Target, a bacterial divalent cation tolerance protein: MTDTLIVLTNLPDAATADALAARLVEARLVACVNILAPCRSVYRWQGAVERAEEIPLLMKTTAERYPALEAAIREQHPYELPEIVAVPVMRGLPAYLDWVAAETALAPTDGAPPPSAK

Starting minibinder, 71 residues: GLSREEKVERLKARIERKYRGFDADVLREGLAHVEHLGRNDPRMTIEGIRRVAELRLERAQAEAERERAQQ

The site on the target has a helical part (A15, T16, D18, A19), a strand surface (Y43, W45, E50, R51, A52, E54) and loop residues (P12, D13, P78, Y79, E80). The starting binder meets it with a loop, P42 to T45, and with helix 3. All structures and changes in binding described here come from computer prediction, with no laboratory measurement behind them. Each step mutates the reference, the best design up to that point, and is judged against it.

Step 1 makes V52->E and R59->V in binder helix 3. V52 rests against target P78, while R59 lies on target A15 and forms a salt bridge with D18. Predicted engagement of the target wanes sharply, and the starting design remains the reference. The variant has no reliable docked position. A carboxylate is probably a poor partner for a proline ring, and valine cannot make the salt bridge, but the two effects are not separable here.

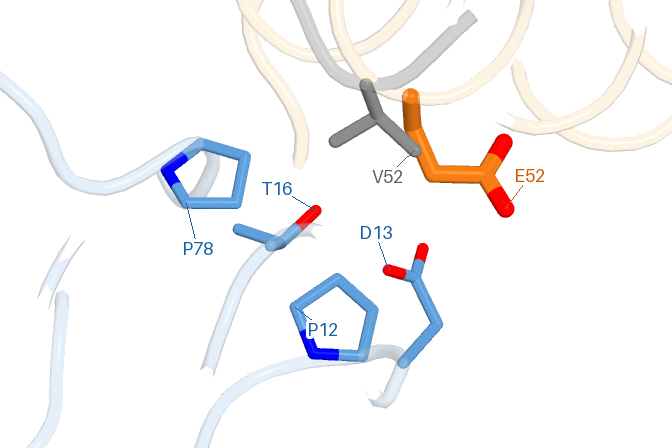
V52->E near target P12, D13, T16 and P78, with the old side chain in gray, the new one in orange and target residues in blue. Here and below, any dashes link polar atoms that lie close in one sampled model; the text goes by what most predictions agree on, which may be fewer bonds.

Step 2 introduces M44->V in the binder loop, where methionine contacts target Y79, and L55->V in helix 3, where leucine contacts target A15. Following these mutations, the binder is expected to hold the target less tightly, and neither is kept. The model cannot place it with confidence. Both side chains become shorter, so either may fall short of its nonpolar partner.

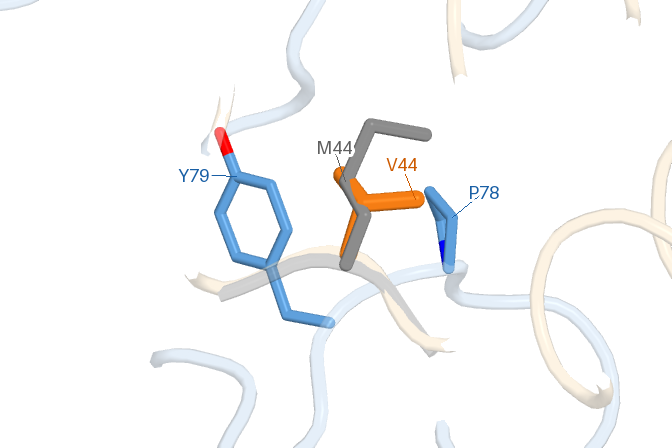
M44->V beside target P78 and Y79.

Step 3 tries R59->Q alone, replacing the arginine that reaches target A15 and D18. So, variant versus reference: the two are predicted to bind about equally, and the reference stands. Q59 only grazes A15 and has no salt bridge. That ion pair seems dispensable, as is common where water competes for both charges.

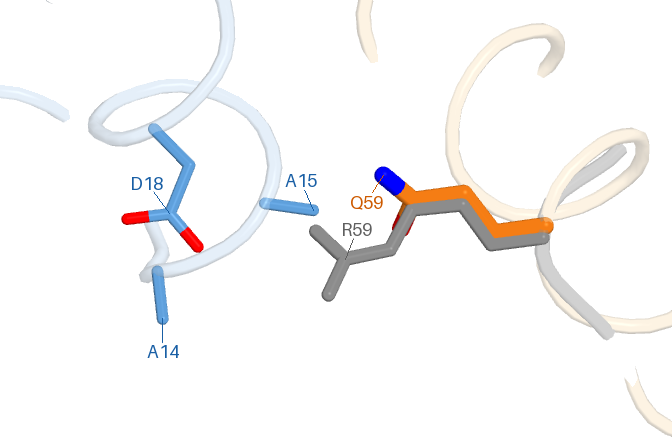
R59->Q with target A14, A15 and D18.

Step 4 pairs I49->L with R51->S in helix 3. Binder I49 has no lasting contact with the target, and binder R51 hydrogen bonds to the backbone of target E75 and Q76. Modelled engagement intensifies, and this variant becomes the reference. Neither new residue touches the target consistently, but contacts appear on helix 2: binder H33 rests on target D13 and hydrogen bonds to it, and binder L37 meets target P12. The binder may be settling a little differently on the site, though which mutation allows this is unknown.

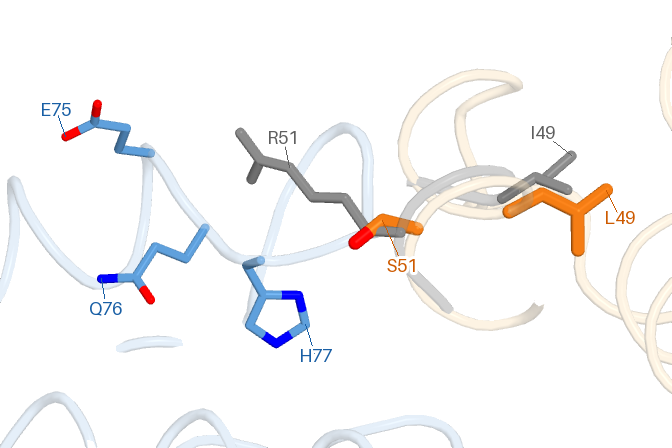
R51->S and I49->L, with target E75, Q76 and H77.

Step 5 combines T45->N with L55->V. Binder T45 makes a backbone-to-backbone hydrogen bond with target P78 and leans on E80, and L55 touches target A15. Following these mutations, predicted binding is far weaker, so both are dropped. No dependable complex emerges. Asparagine keeps the backbone groups but lacks the branching of threonine, which may help shape the loop. L55->V has now appeared in two weaker variants, though never alone.

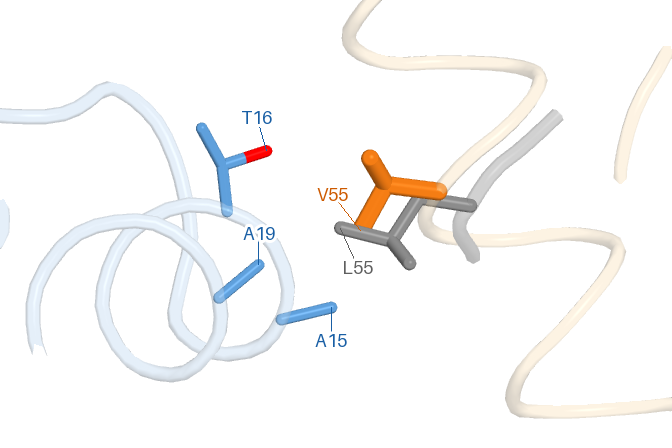
L55->V facing target A15, T16 and A19.

Step 6 makes S51->M and R59->E. Binder S51 is largely clear of the target, while R59 lies against target A15 and D18 and pairs with the charge of D18. Set against the reference, the variant is computed to bind more weakly and is not retained. M51 gains packing on target Q76 and P78, but E59 puts a negative charge near D18, and binder H33 and L37 no longer pack on D13 and P12. Repulsion is a plausible cause, since neutral glutamine was tolerated at 59, although M51 could also be shifting the binder.

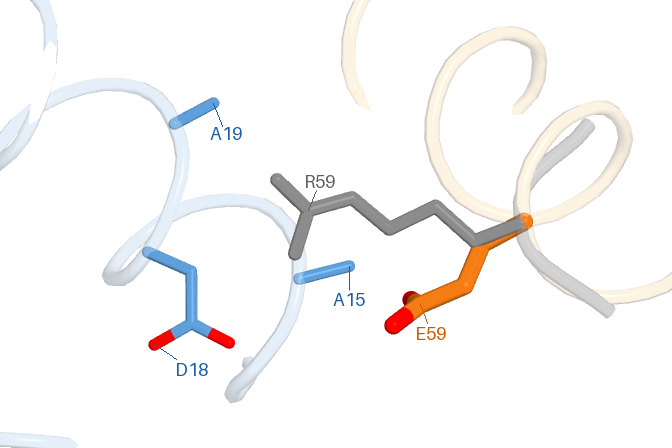
R59->E near target A15, D18 and A19.

Step 7 introduces R43->G in the loop and R56->K in helix 3. Binder R43 packs against target Y43, W45 and Y79, hydrogen bonds to both tyrosines, forms a salt bridge with E54 and bonds backbone to backbone with E80. Binder R56 only brushes target D13 and A15. Predicted engagement falls steeply, and the reference is unchanged. The variant has no well-defined placement. Glycine is the likelier cause, as it removes a heavily engaged side chain and loosens the loop, whereas lysine preserves the charge at a marginal position.

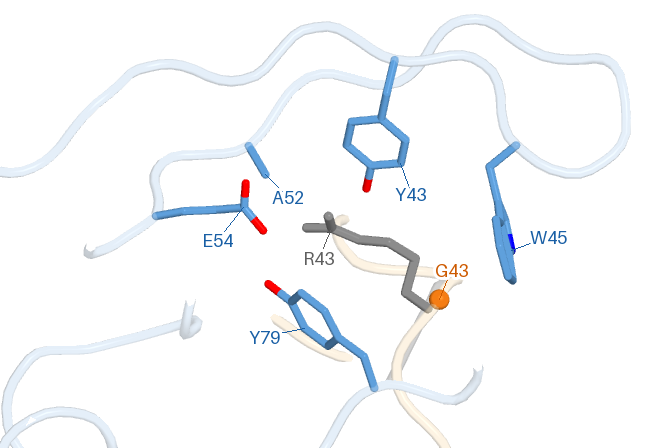
R43->G among target Y43, W45, A52, E54 and Y79.

Step 8 tests V52->I with R59->H. In the reference, binder V52 touches target T16 and P78, and R59 keeps its packing on A15 and D18 and its salt bridge. Following these mutations, the binder is expected to bind much less tightly, and they are discarded. Its position on the target becomes uncertain. Isoleucine adds just one carbon, which may be too much for the space at 52, but a histidine ring at 59 could also fit badly.

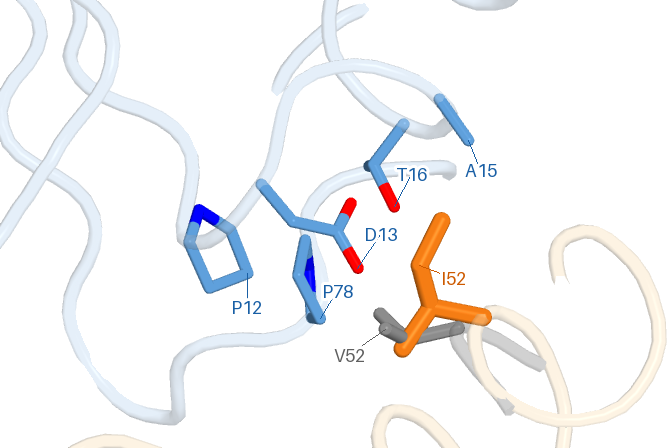
V52->I, with the variant laid onto the earlier design's pose, near target P12, D13, A15, T16 and P78.

Step 9 makes L55->I and R59->Q, changing two binder residues that both lie on target A15, with the arginine also engaging D18. So, variant versus reference: the variant is predicted to bind tighter, and it takes over as the reference. I55 reaches target A19 as well as A15, while Q59 stays on A15. Isoleucine distributes the same bulk as leucine differently, which may suit this flat alanine patch. R59->Q alone made little difference in step 3, hinting at a role for I55, but that comparison used an earlier design.

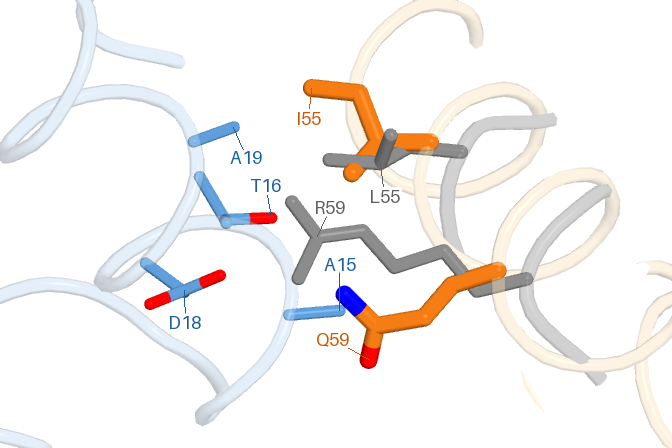
L55->I and R59->Q against target A15, T16, D18 and A19.

Step 10 is the single mutation D41->Q in the binder loop, where aspartate makes only glancing contact with target Y43 and Y79. Computed engagement strengthens, and Q41 is carried forward in the new reference. It hydrogen bonds to both tyrosines and packs on Y79, while binder R43 gives up its own hydrogen bond to Y79. The longer side chain probably brings its amide within reach of the tyrosine hydroxyls, and removing a negative charge near target E54 may also help.

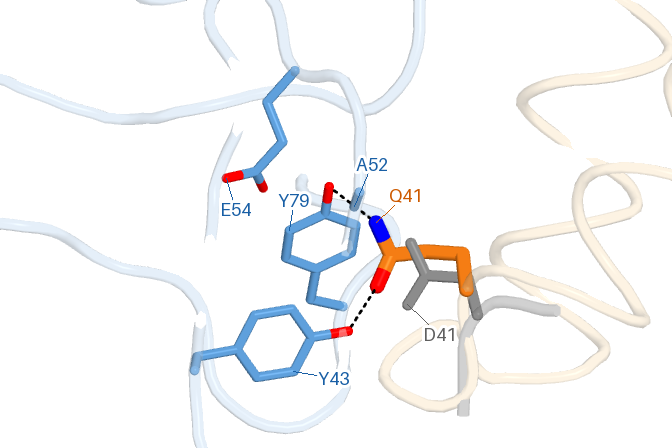
D41->Q with target Y43, A52, E54 and Y79.

Step 11 brings together R43->G and V52->I. Binder R43 still engages target Y43, W45, E54, Y79 and E80, and V52 sits on target T16 and P78. Following these mutations, modelled binding is much looser, and the reference holds. No trustworthy arrangement of the complex is found. Each mutation has already featured in a much weaker variant, which fits a need for both original residues without showing what either costs alone.

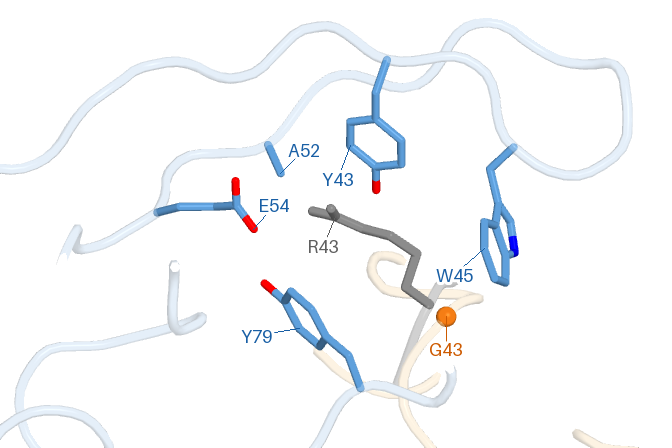
R43->G in the vicinity of target Y43, W45, A52, E54 and Y79.

Step 12 makes L37->R in helix 2 and Q41->I in the loop. Binder L37 covers target P12, and Q41 hydrogen bonds to target Y43 and Y79. Compared with the reference, the variant is predicted to bind far more weakly and is set aside. It cannot be docked with any certainty. Isoleucine has no side-chain group to bond with the tyrosines, and arginine brings charge to a nonpolar contact, so either could be responsible.

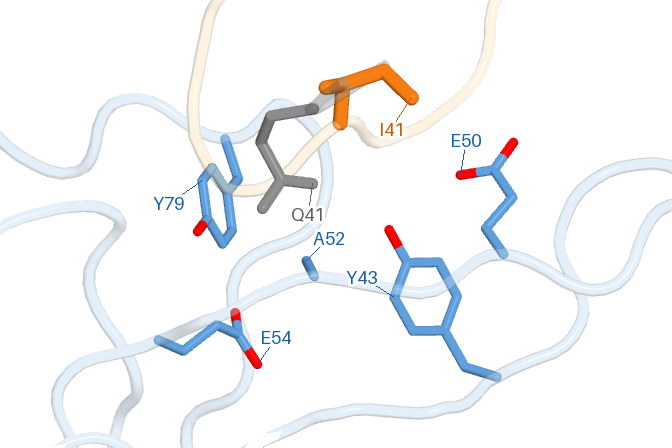
Q41->I with target Y43, E50, A52, E54 and Y79.

Step 13 tries G48->N alone, at a helix 3 glycine that just skims target P78. Predicted engagement drops sharply, so glycine stays. The model no longer settles on a bound position. The helix probably passes so close to P78 that there is no room for asparagine. A residue with almost no contact can still matter by being small.

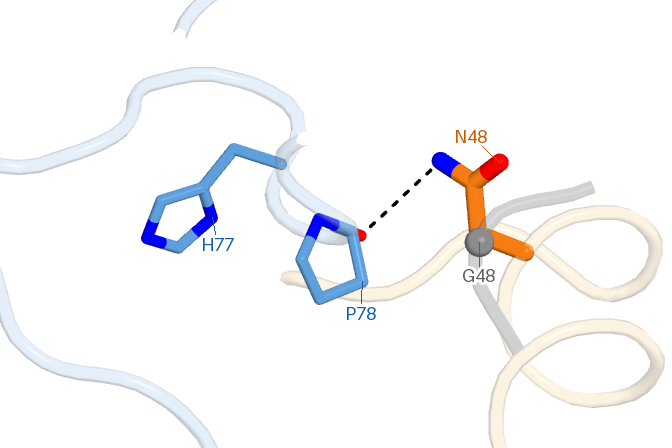
G48->N next to target H77 and P78.

Step 14 makes N40->L in binder helix 2, where asparagine has a faint contact with target R51. Following this mutation, the binder is expected to bind less tightly, and N40 is retained. Leucine touches target R51 just as faintly, so the contacts do not explain the result. Asparagine often stabilizes the turn out of a helix and might help position the loop that follows.

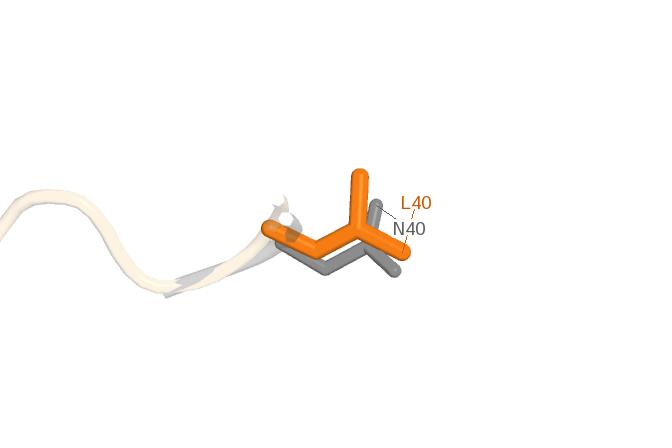
N40->L, with no target residue close enough to be drawn.

Step 15 combines H33->N with I55->L. Binder H33 packs on target D13 and hydrogen bonds to it, and I55 spans target A15 and A19. So, variant versus reference: predicted binding is far weaker for the variant, and neither mutation is adopted. N33 has no persistent contact, and L55 reaches only A15. Binder L37 also leaves P12, and Q41 loses its hydrogen bonds to the tyrosines. Binder R43 regains its bond to target Y79 and R56 forms a salt bridge with target D13, evidently without compensating. The spread of changes suggests that the whole binder shifts, through either mutation or both.

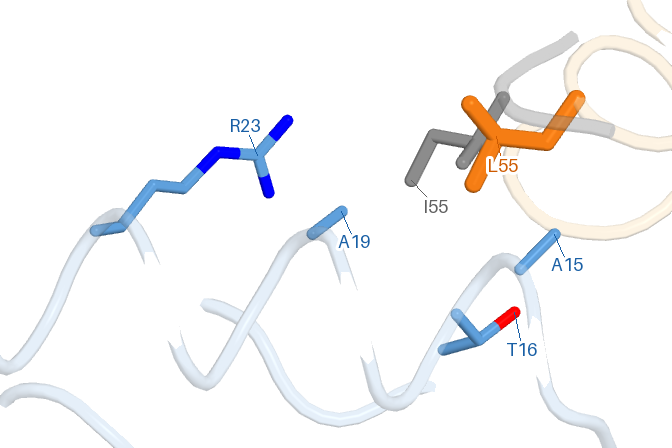
I55->L facing target A15, T16, A19 and R23.

Step 16 makes Q41->K and L49->I. Binder Q41 bonds to target Y43 and Y79 and packs on the latter, while L49 has no regular target contact. Modelled engagement wanes, and the reference stays. Neither new residue holds a contact, and binder H33 and L37 come away from target D13 and P12. Lysine seems unable to stand in for the glutamine amide. Position 49 may matter indirectly too, since those helix 2 contacts first appeared in the variant that introduced L49.

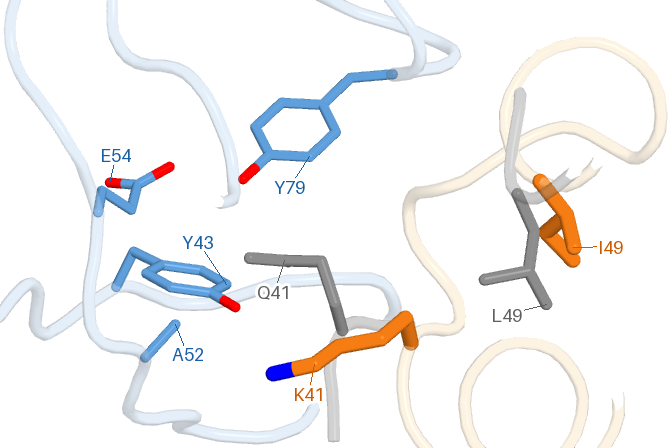
Q41->K and L49->I, with target Y43, A52, E54 and Y79.

The best design overall is the one from step 10, carrying D41->Q, I49->L, R51->S, L55->I and R59->Q. It is predicted to bind far better than the starting design, with a confidently modelled interface.

Final sequence: GLSREEKVERLKARIERKYRGFDADVLREGLAHVEHLGRNQPRMTIEGLRSVAEIRLEQAQAEAERERAQQ

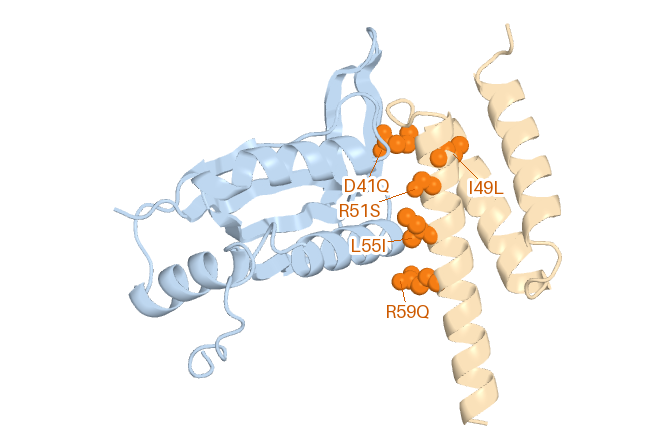
The whole final complex, with the target in pale blue, the binder in pale orange and the side chains that differ from the start as orange spheres.

For this target, the predictions favor a binder whose loop fits the aromatic cluster of Y43, W45 and Y79. That means glutamine at binder position 41 to hydrogen bond with the tyrosines, and arginine at 43 to lie against the rings and pair with target E54. Around them, binder P42 packs on target W45 and E50, M44 gives a long nonpolar side chain to target P12, P78 and Y79, and the backbones of binder R43 and T45 bond to target E80 and P78.

On helix 3, the predictions favor glycine at 48 and a compact valine at 52 beside target P78, isoleucine at 55 over target A15 and A19, and neutral glutamine at 59, where a salt bridge appears unnecessary. L49 and S51 accompany the gain of helix 2 contacts, with histidine at 33 on target D13 and leucine at 37 on target P12.

The clearest things to avoid, each tested alone, are asparagine at 48 and leucine at 40. Paired mutations also argue, less directly, against added bulk or charge at 52, a negative charge near target D18, shorter side chains at 33, 43, 44 or 55, arginine at 37, asparagine at 45, and isoleucine or lysine at 41.